# Side chains at the interface of a minibinder and a UPF0235 protein

## The starting design

The starting design is a helical minibinder of 67 residues, for which the model finds no reliable placement on its target, the UPF0235 protein OEU56_23495 from Rhodospirillales. All structures here are modelled, and the effects on binding are estimates that no experiment has checked.

Target sequence, possibly one domain of the protein: MAGTNQSPFSSSTTGLRVALRLQPGARRAGVEGLGELADGTVVLKVRVTEPPEGGKANTALVKLLAKTWKLPKTTIGIVAGHGQRQKTLLISGDPAVLETRLESWLAGVGGGRR

Starting binder sequence: SEIILELFRIFLENNKDDPDFREKAGRFISLLLRIVALAGASESEIEDIFVKLIDIIYDYDYDYDDD

Co-folded model of the target and the binder:
Amino acid sequence: MAGTNQSPFSSSTTGLRVALRLQPGARRAGVEGLGELADGTVVLKVRVTEPPEGGKANTALVKLLAKTWKLPKTTIGIVAGHGQRQKTLLISGDPAVLETRLESWLAGVGGGRR
Amino acid sequence: SEIILELFRIFLENNKDDPDFREKAGRFISLLLRIVALAGASESEIEDIFVKLIDIIYDYDYDYDDD
Repeated sequence: MAGTNQSPFSSSTTGLRVALRLQPGARRAGVEGLGELADGTVVLKVRVTEPPEGGKANTALVKLLAKTWKLPKTTIGIVAGHGQRQKTLLISGDPAVLETRLESWLAGVGGGRR
Repeated sequence: SEIILELFRIFLENNKDDPDFREKAGRFISLLLRIVALAGASESEIEDIFVKLIDIIYDYDYDYDDD
């Protein structure tokens, strides 16, 4: 098996899925980098300053990522984990185009942060 | 889920003249997905709803693309 293909991004027929871990209520907002769950799942680690209550952190997450990826907010939806730190997003669009763009962006993030 | 789609159509109609229309639509989509998740929808069901919401906003924007 090729062990080098672990990514927080995975294609679906409707777009690109993103495995993510959100930290609400952080001192600073931003993308931390990649992390790994206990089962080996690779996730994108993201912080927002907003609290988790009332969906505020989720709203901030989508806004932050839309700005980061230069994508319309309407194309980014949380499809799992709304009340949990571990989330799955779907980015609606051409899966191949999105994967190329976001993997290129990810290569530029730097993997030194957890 | 048909109720969620209808709420979105009503939202779009009520906000069609707002210059922040697309930003507000994105936030409303996020709210709707959270609501269906709280109601017990599976990840697959939520994904299907999200795609349908995206389809609705494209159809609603036909004025500047088609006509």

Substitutions are always in the binder. Each variant is built on, and compared with, the working design, the most favorable sequence at that point.

## The binder's helices

The first variant changes E to D at position 43 and I to L at position 54, both in helix 3, and predicted binding is weaker. The substitutions preserve charge and hydrophobicity, respectively. Neither sequence docks convincingly, so contacts cannot explain the difference.

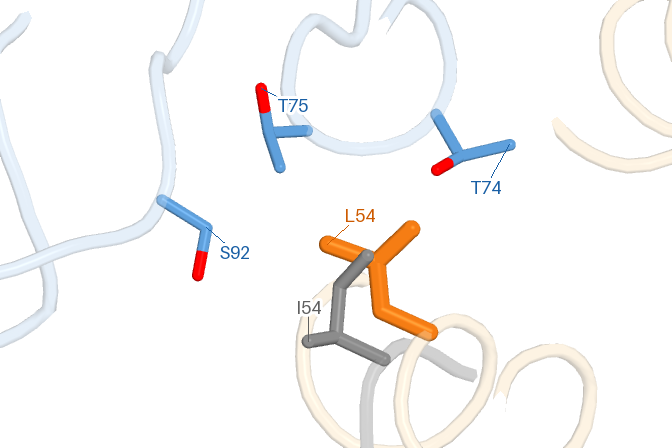
I to L at binder position 54 beside target T74, T75 and S92, with the old side chain gray, the new one orange and target residues blue. Dashes in these pictures mark polar contacts in a single prediction; the text goes by what most predictions agree on, which may be fewer bonds.

With I to L at position 29 and R to L at position 34, the design is less likely to bind, by the model. Helix 2 gives up a positive charge for a hydrophobic side chain, but its placement stays uncertain and offers no structural explanation. The starting sequence remains the working design.

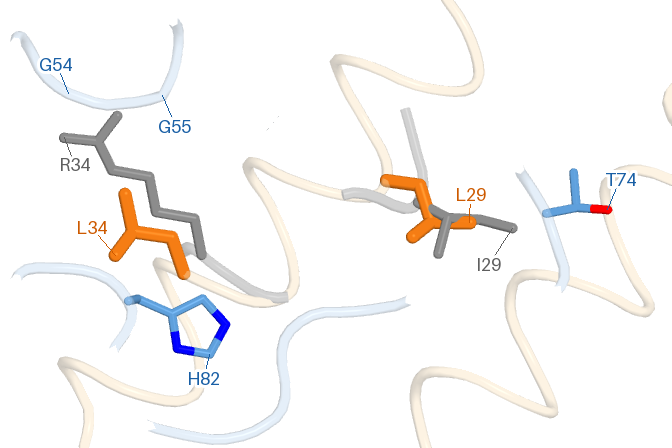
R to L at position 34 and I to L at position 29, with target G54, G55, T74 and H82.

Combining F to Y at position 8, S to N at position 30 and I to V at position 46 makes predicted affinity rise sharply. A defined pose now appears. Binder N30, in helix 2, hydrogen bonds to the backbone of target strand residues I76 and I78, while V46, in helix 3, rests against target V79. Y8, in helix 1, makes no consistent contact. An asparagine amide both donates and accepts hydrogen bonds, which suits exposed strand backbone, though its contribution is not isolated here. All three substitutions are carried forward.

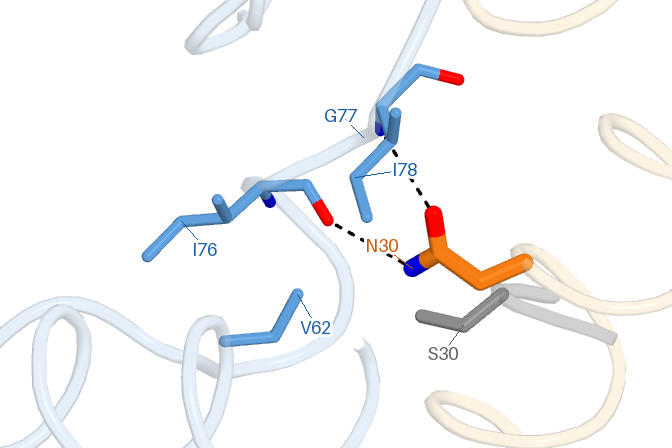
S to N at position 30, with target V62, I76, G77 and I78.

## The charged contacts

The modelled interface deteriorates greatly with E to R at position 47 and D to E at position 63. Binder E47 forms a salt bridge with target R17 and lies against V79 and L90, whereas D63 has no regular partner. The variant loses its defined pose, plausibly because R47 brings a positive charge up to R17.

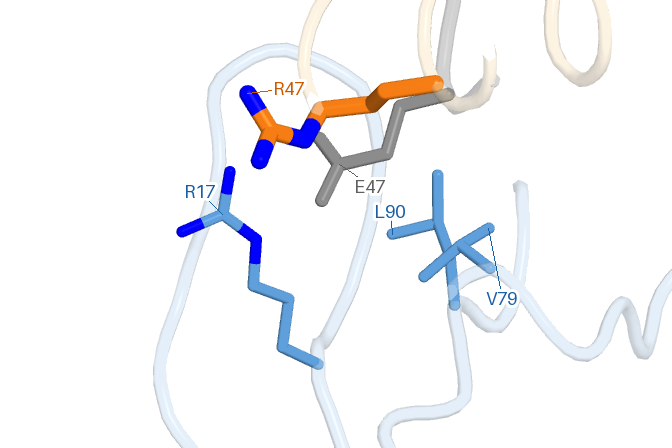
E to R at position 47, overlaid on the earlier pose, with target R17, V79 and L90.

Changing E to D at position 23 and R to Q at position 27 gives what is expected to be a stronger binder. In helix 2, D23 retains the salt bridge to target K73, and Q27 meets target T59 as the arginine did. The unchanged contacts leave the gain unexplained, although removing a positive charge near K73 may help. This becomes the working design.

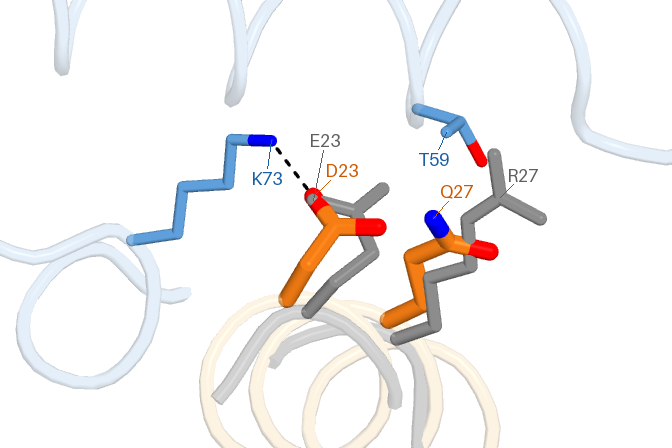
E to D at position 23 and R to Q at position 27, with target T59 and K73.

## Along the strands and the K73–T75 segment

Predicted binding is much weaker after R to L at position 22 and V to L at position 46. Binder R22 only grazes target T74, V46 sits against V79, and the variant no longer docks reliably. Leucine may be too bulky at 46, which would fit the undocked isoleucine sequences, but the loss of R22 could also matter.

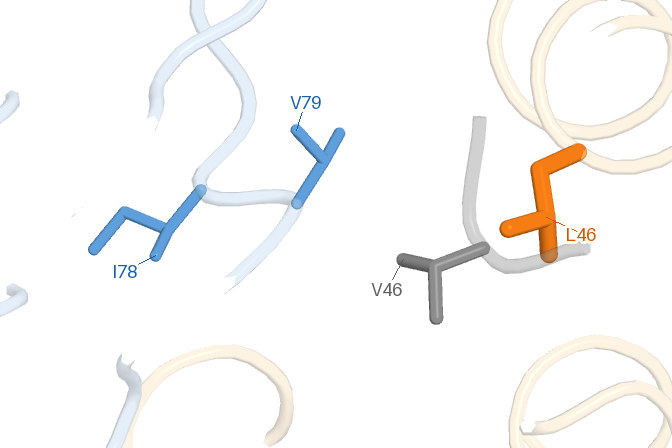
V to L at position 46, overlaid on the earlier pose, with target I78 and V79.

R to V at position 22, G to E at position 26 and V to N at position 51 together make binding far less likely, by the model. Beforehand, binder R22 brushes target T74, G26 skims K73 and T74, and V51 contacts the loop residue T14. Afterwards the placement is uncertain. Crowding at 26 or a polar group at 51 could be responsible, as could the removal of R22, shared with the previous variant.

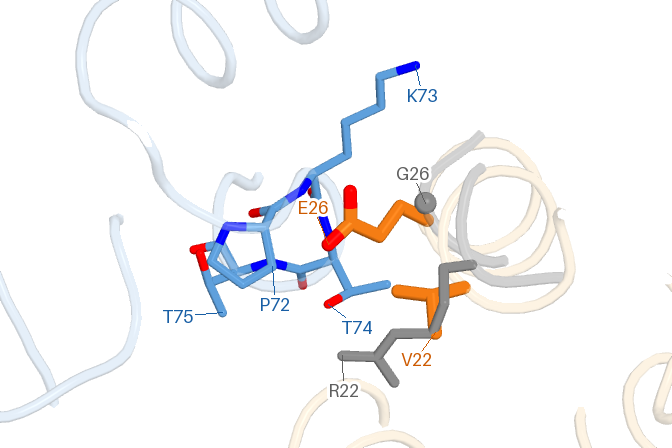
G to E at position 26 and R to V at position 22, overlaid on the earlier pose, with target P72, K73, T74 and T75.

Predicted affinity falls steeply with E to Q at position 47, F to N at position 50 and I to W at position 54. In the working design, binder E47 pairs with target R17, F50 spreads across T75, I76, G77, L90 and S92, and I54 meets S92. The variant has no dependable pose. It removes a charge and a broad hydrophobic surface while adding bulk, and any of these could disrupt the fit of helix 3.

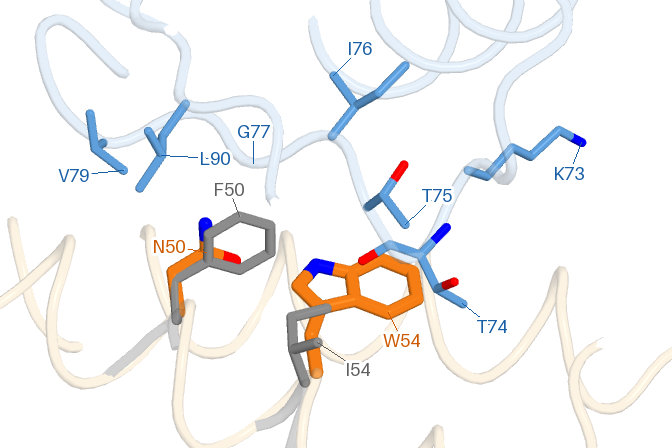
F to N at position 50 and I to W at position 54, overlaid on the earlier pose, with target K73 to G77, V79 and L90.

With Q to D at position 27 and D to F at position 65, the modelled interface improves. Binder position 27 trades its contact with target T59 for a salt bridge to K73, giving that lysine a second acidic partner alongside D23. Position 65 has no lasting contact before or after, so the bridge is the likelier explanation. Both substitutions enter the working design.

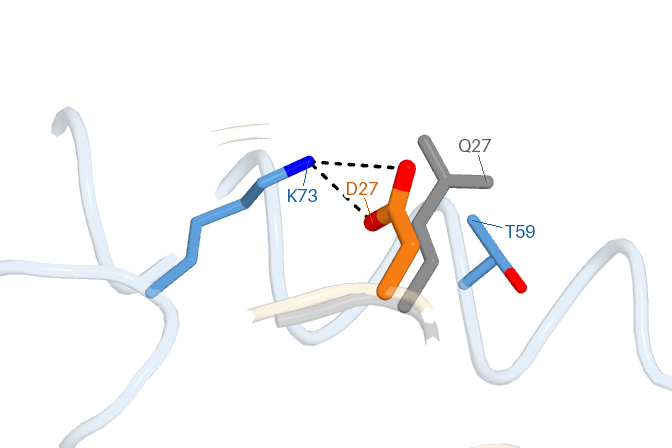
Q to D at position 27, with target T59 and K73.

## Around binder position 50

F to L at position 50 with I to V at position 57 is expected to give a weaker binder. Of the target residues beneath F50 (T75, I76, G77 and L90), leucine reaches only L90, and V57 loses the contact with T74. Binder I54 moves from S92 to T74, while Y64 and F65 pick up T74 and T75, respectively. These additions apparently do not compensate for the smaller side chains.

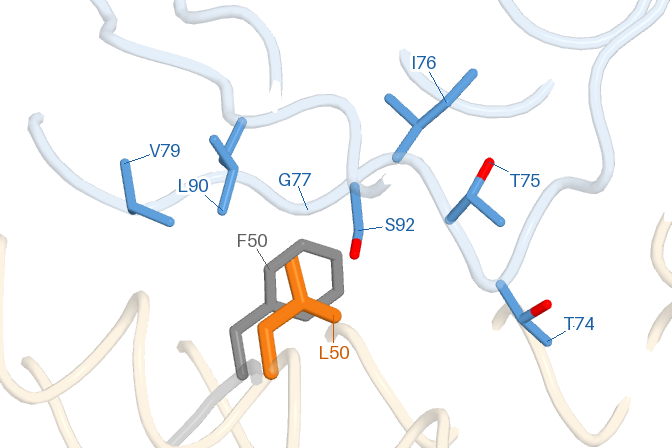
F to L at position 50, with target T74 to G77, V79, L90 and S92.

Predicted binding also weakens with D to N at position 23, L to I at position 33 and F to M at position 50. Binder N23 offers target K73 a hydrogen bond in place of a salt bridge, while I33 still meets G77 and M50 keeps all the partners of F50. Binder A37 loses target H82, and I54 again shifts from S92 to T74. The lost charge may be costly, and flexible methionine may fit less snugly than a ring.

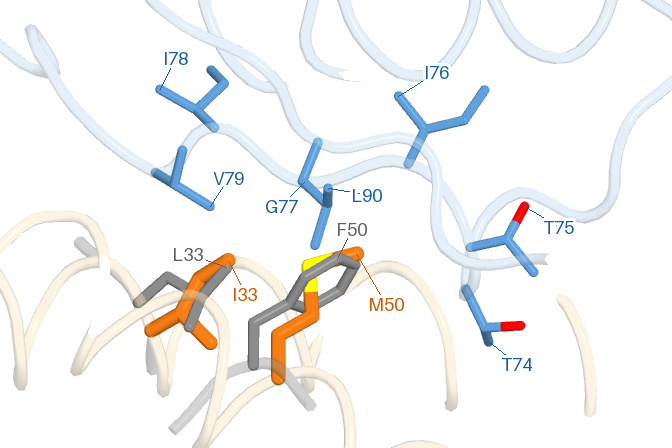
F to M at position 50 and L to I at position 33, with target T74 to V79 and L90.

When F to L at position 50 accompanies D to E at position 59, predicted affinity drops markedly. L50 again retains only target L90, and binder I54 leaves S92, although Y64 gains a hydrogen bond to T74 and F65 reaches P72. The recurrence suggests that the ring's coverage matters. Position 59 has no stable contact in either form, so the greater size of this decline is unexplained.

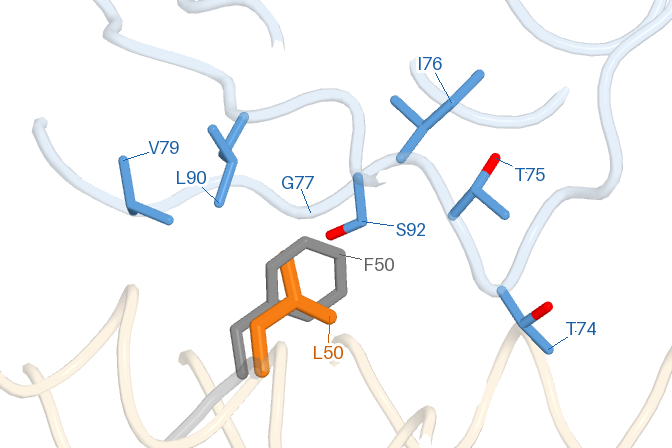
F to L at position 50 in the variant with E59, with target T74 to G77, V79, L90 and S92.

## Helix 2 and the acidic residues of helix 3

A variant with G to Q at position 26 and R to S at position 34 is much less likely to bind, by the model. Where glycine made only glancing contact, binder Q26 presses against target V62 and K73. S34 keeps H82 but loses the arginine's contact with G55 and hydrogen bond to the G54 backbone. Both N30 backbone bonds and the D27 salt bridge disappear, although D27 gains a hydrogen bond to T59 and E47 settles against R17. A side chain at 26 may push helix 2 out of position, consistent with the earlier glutamate variant.

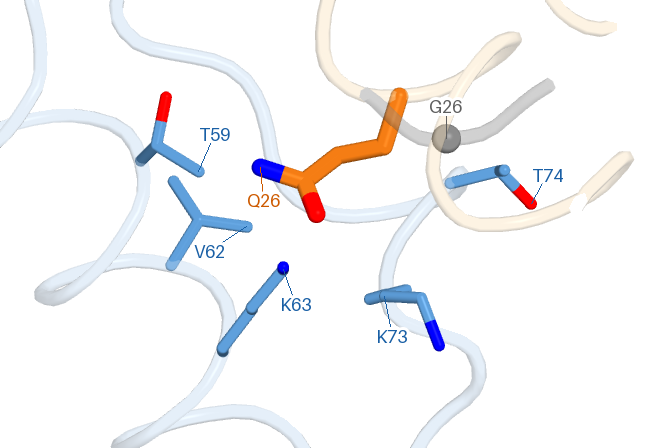
G to Q at position 26, with target T59, V62, K63, K73 and T74.

The modelled interface deteriorates severely with D to I at position 23, L to K at position 33 and E to Q at position 43. Originally, binder D23 pairs with target K73, L33 covers G77, and E43 lies along V79, A80 and T88. No clear pose survives. Losing the salt bridge and placing a charge over G77 are both plausible causes, and the effect of Q43 cannot be separated from them.

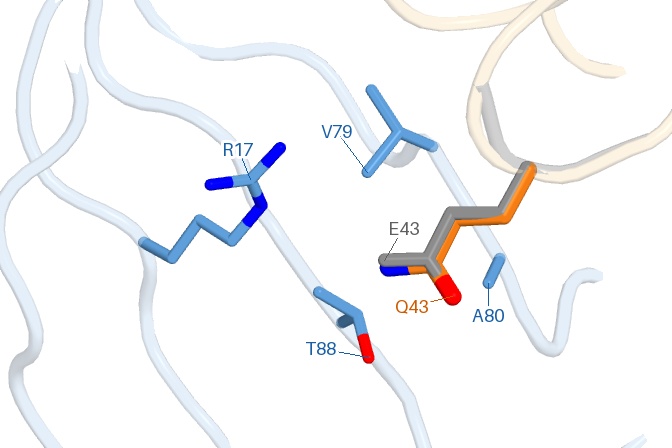
E to Q at position 43, overlaid on the earlier pose, with target R17, V79, A80 and T88.

For N to S at position 30 with R to H at position 34, predicted binding is weaker. Binder S30 gives up the backbone bonds to target I76 and I78 and just reaches V62, while H34 keeps H82 but loses G54 and G55. Binder E47 gains a hydrogen bond to T14, and I54 leaves S92. Both replacements seem too short to reach the target backbone. The pose persists, however, so N30 is not strictly required for docking in this background.

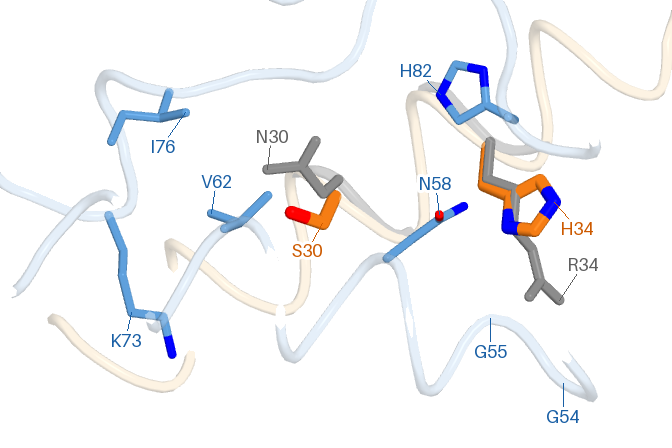
R to H at position 34 and N to S at position 30, with target G54, G55, N58, V62, K73, I76 and H82.

E to R at position 47 combined with F to M at position 50 is expected to be a far weaker binder. Binder E47 had bridged to target R17 and F50 had covered T75 to G77 and L90, but the variant cannot be placed with confidence. Since an earlier M50 variant stayed docked and both R47 variants do not, repulsion from R17 is the more probable cause.

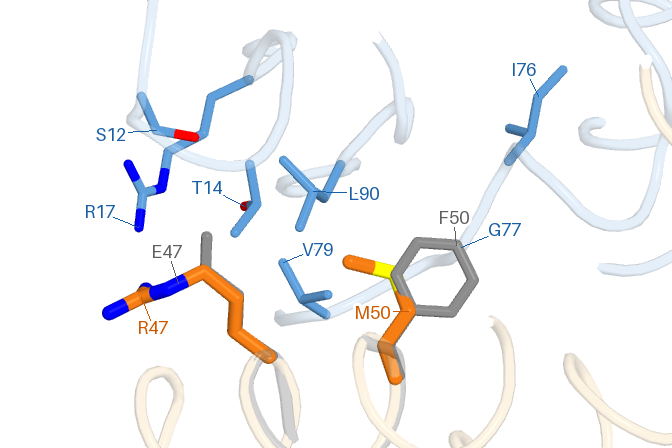
F to M at position 50 and E to R at position 47, overlaid on the earlier pose, with target S12, T14, R17, I76, G77, V79 and L90.

## What the target asks of a binder

The best design overall carries Y8, D23, D27, N30, V46 and F65. It has a confidently modelled interface, and its predicted binding is far stronger than that of the starting design.

Final binder sequence: SEIILELYRIFLENNKDDPDFRDKAGDFINLLLRIVALAGASESEVEDIFVKLIDIIYDYDYDYFDD

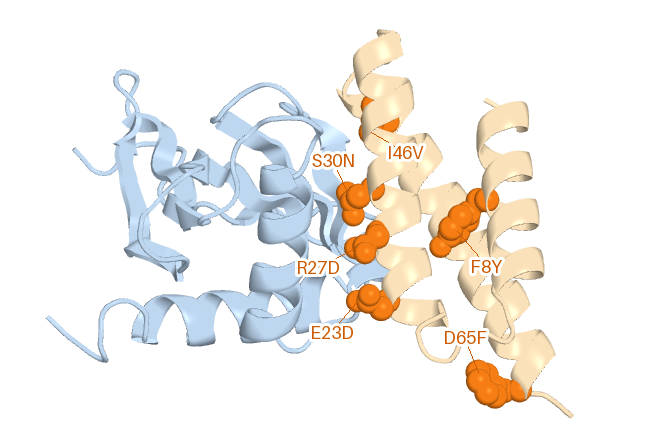
The final complex, with the target pale blue, the binder pale orange and side chains that differ from the start as orange spheres.

Although no substitution was tried alone, the predictions favor a recognizable pattern. On binder helix 2, they favor acids at 23 and 27 for target K73, an amide at 30 for the I76 and I78 backbone, and a long hydrogen bond donor at 34 for the G54 backbone. Glycine at 26 and a hydrophobic residue at 33 appear to suit the close approach to the target. On helix 3, they favor a compact hydrophobe at 46 against V79, an acid at 47 for R17, and an aromatic ring at 50 across T75 to G77 and L90. Hydrophobic residues at 51, 54 and 57 extend the contact.

The modelled results argue against a positive charge at 47, neutralizing 23, adding bulk at 26, shortening 30, 34 or 50, and placing a hydrophobe at 22. New contacts from the binder's C-terminal end are not predicted to make up for losses around position 50.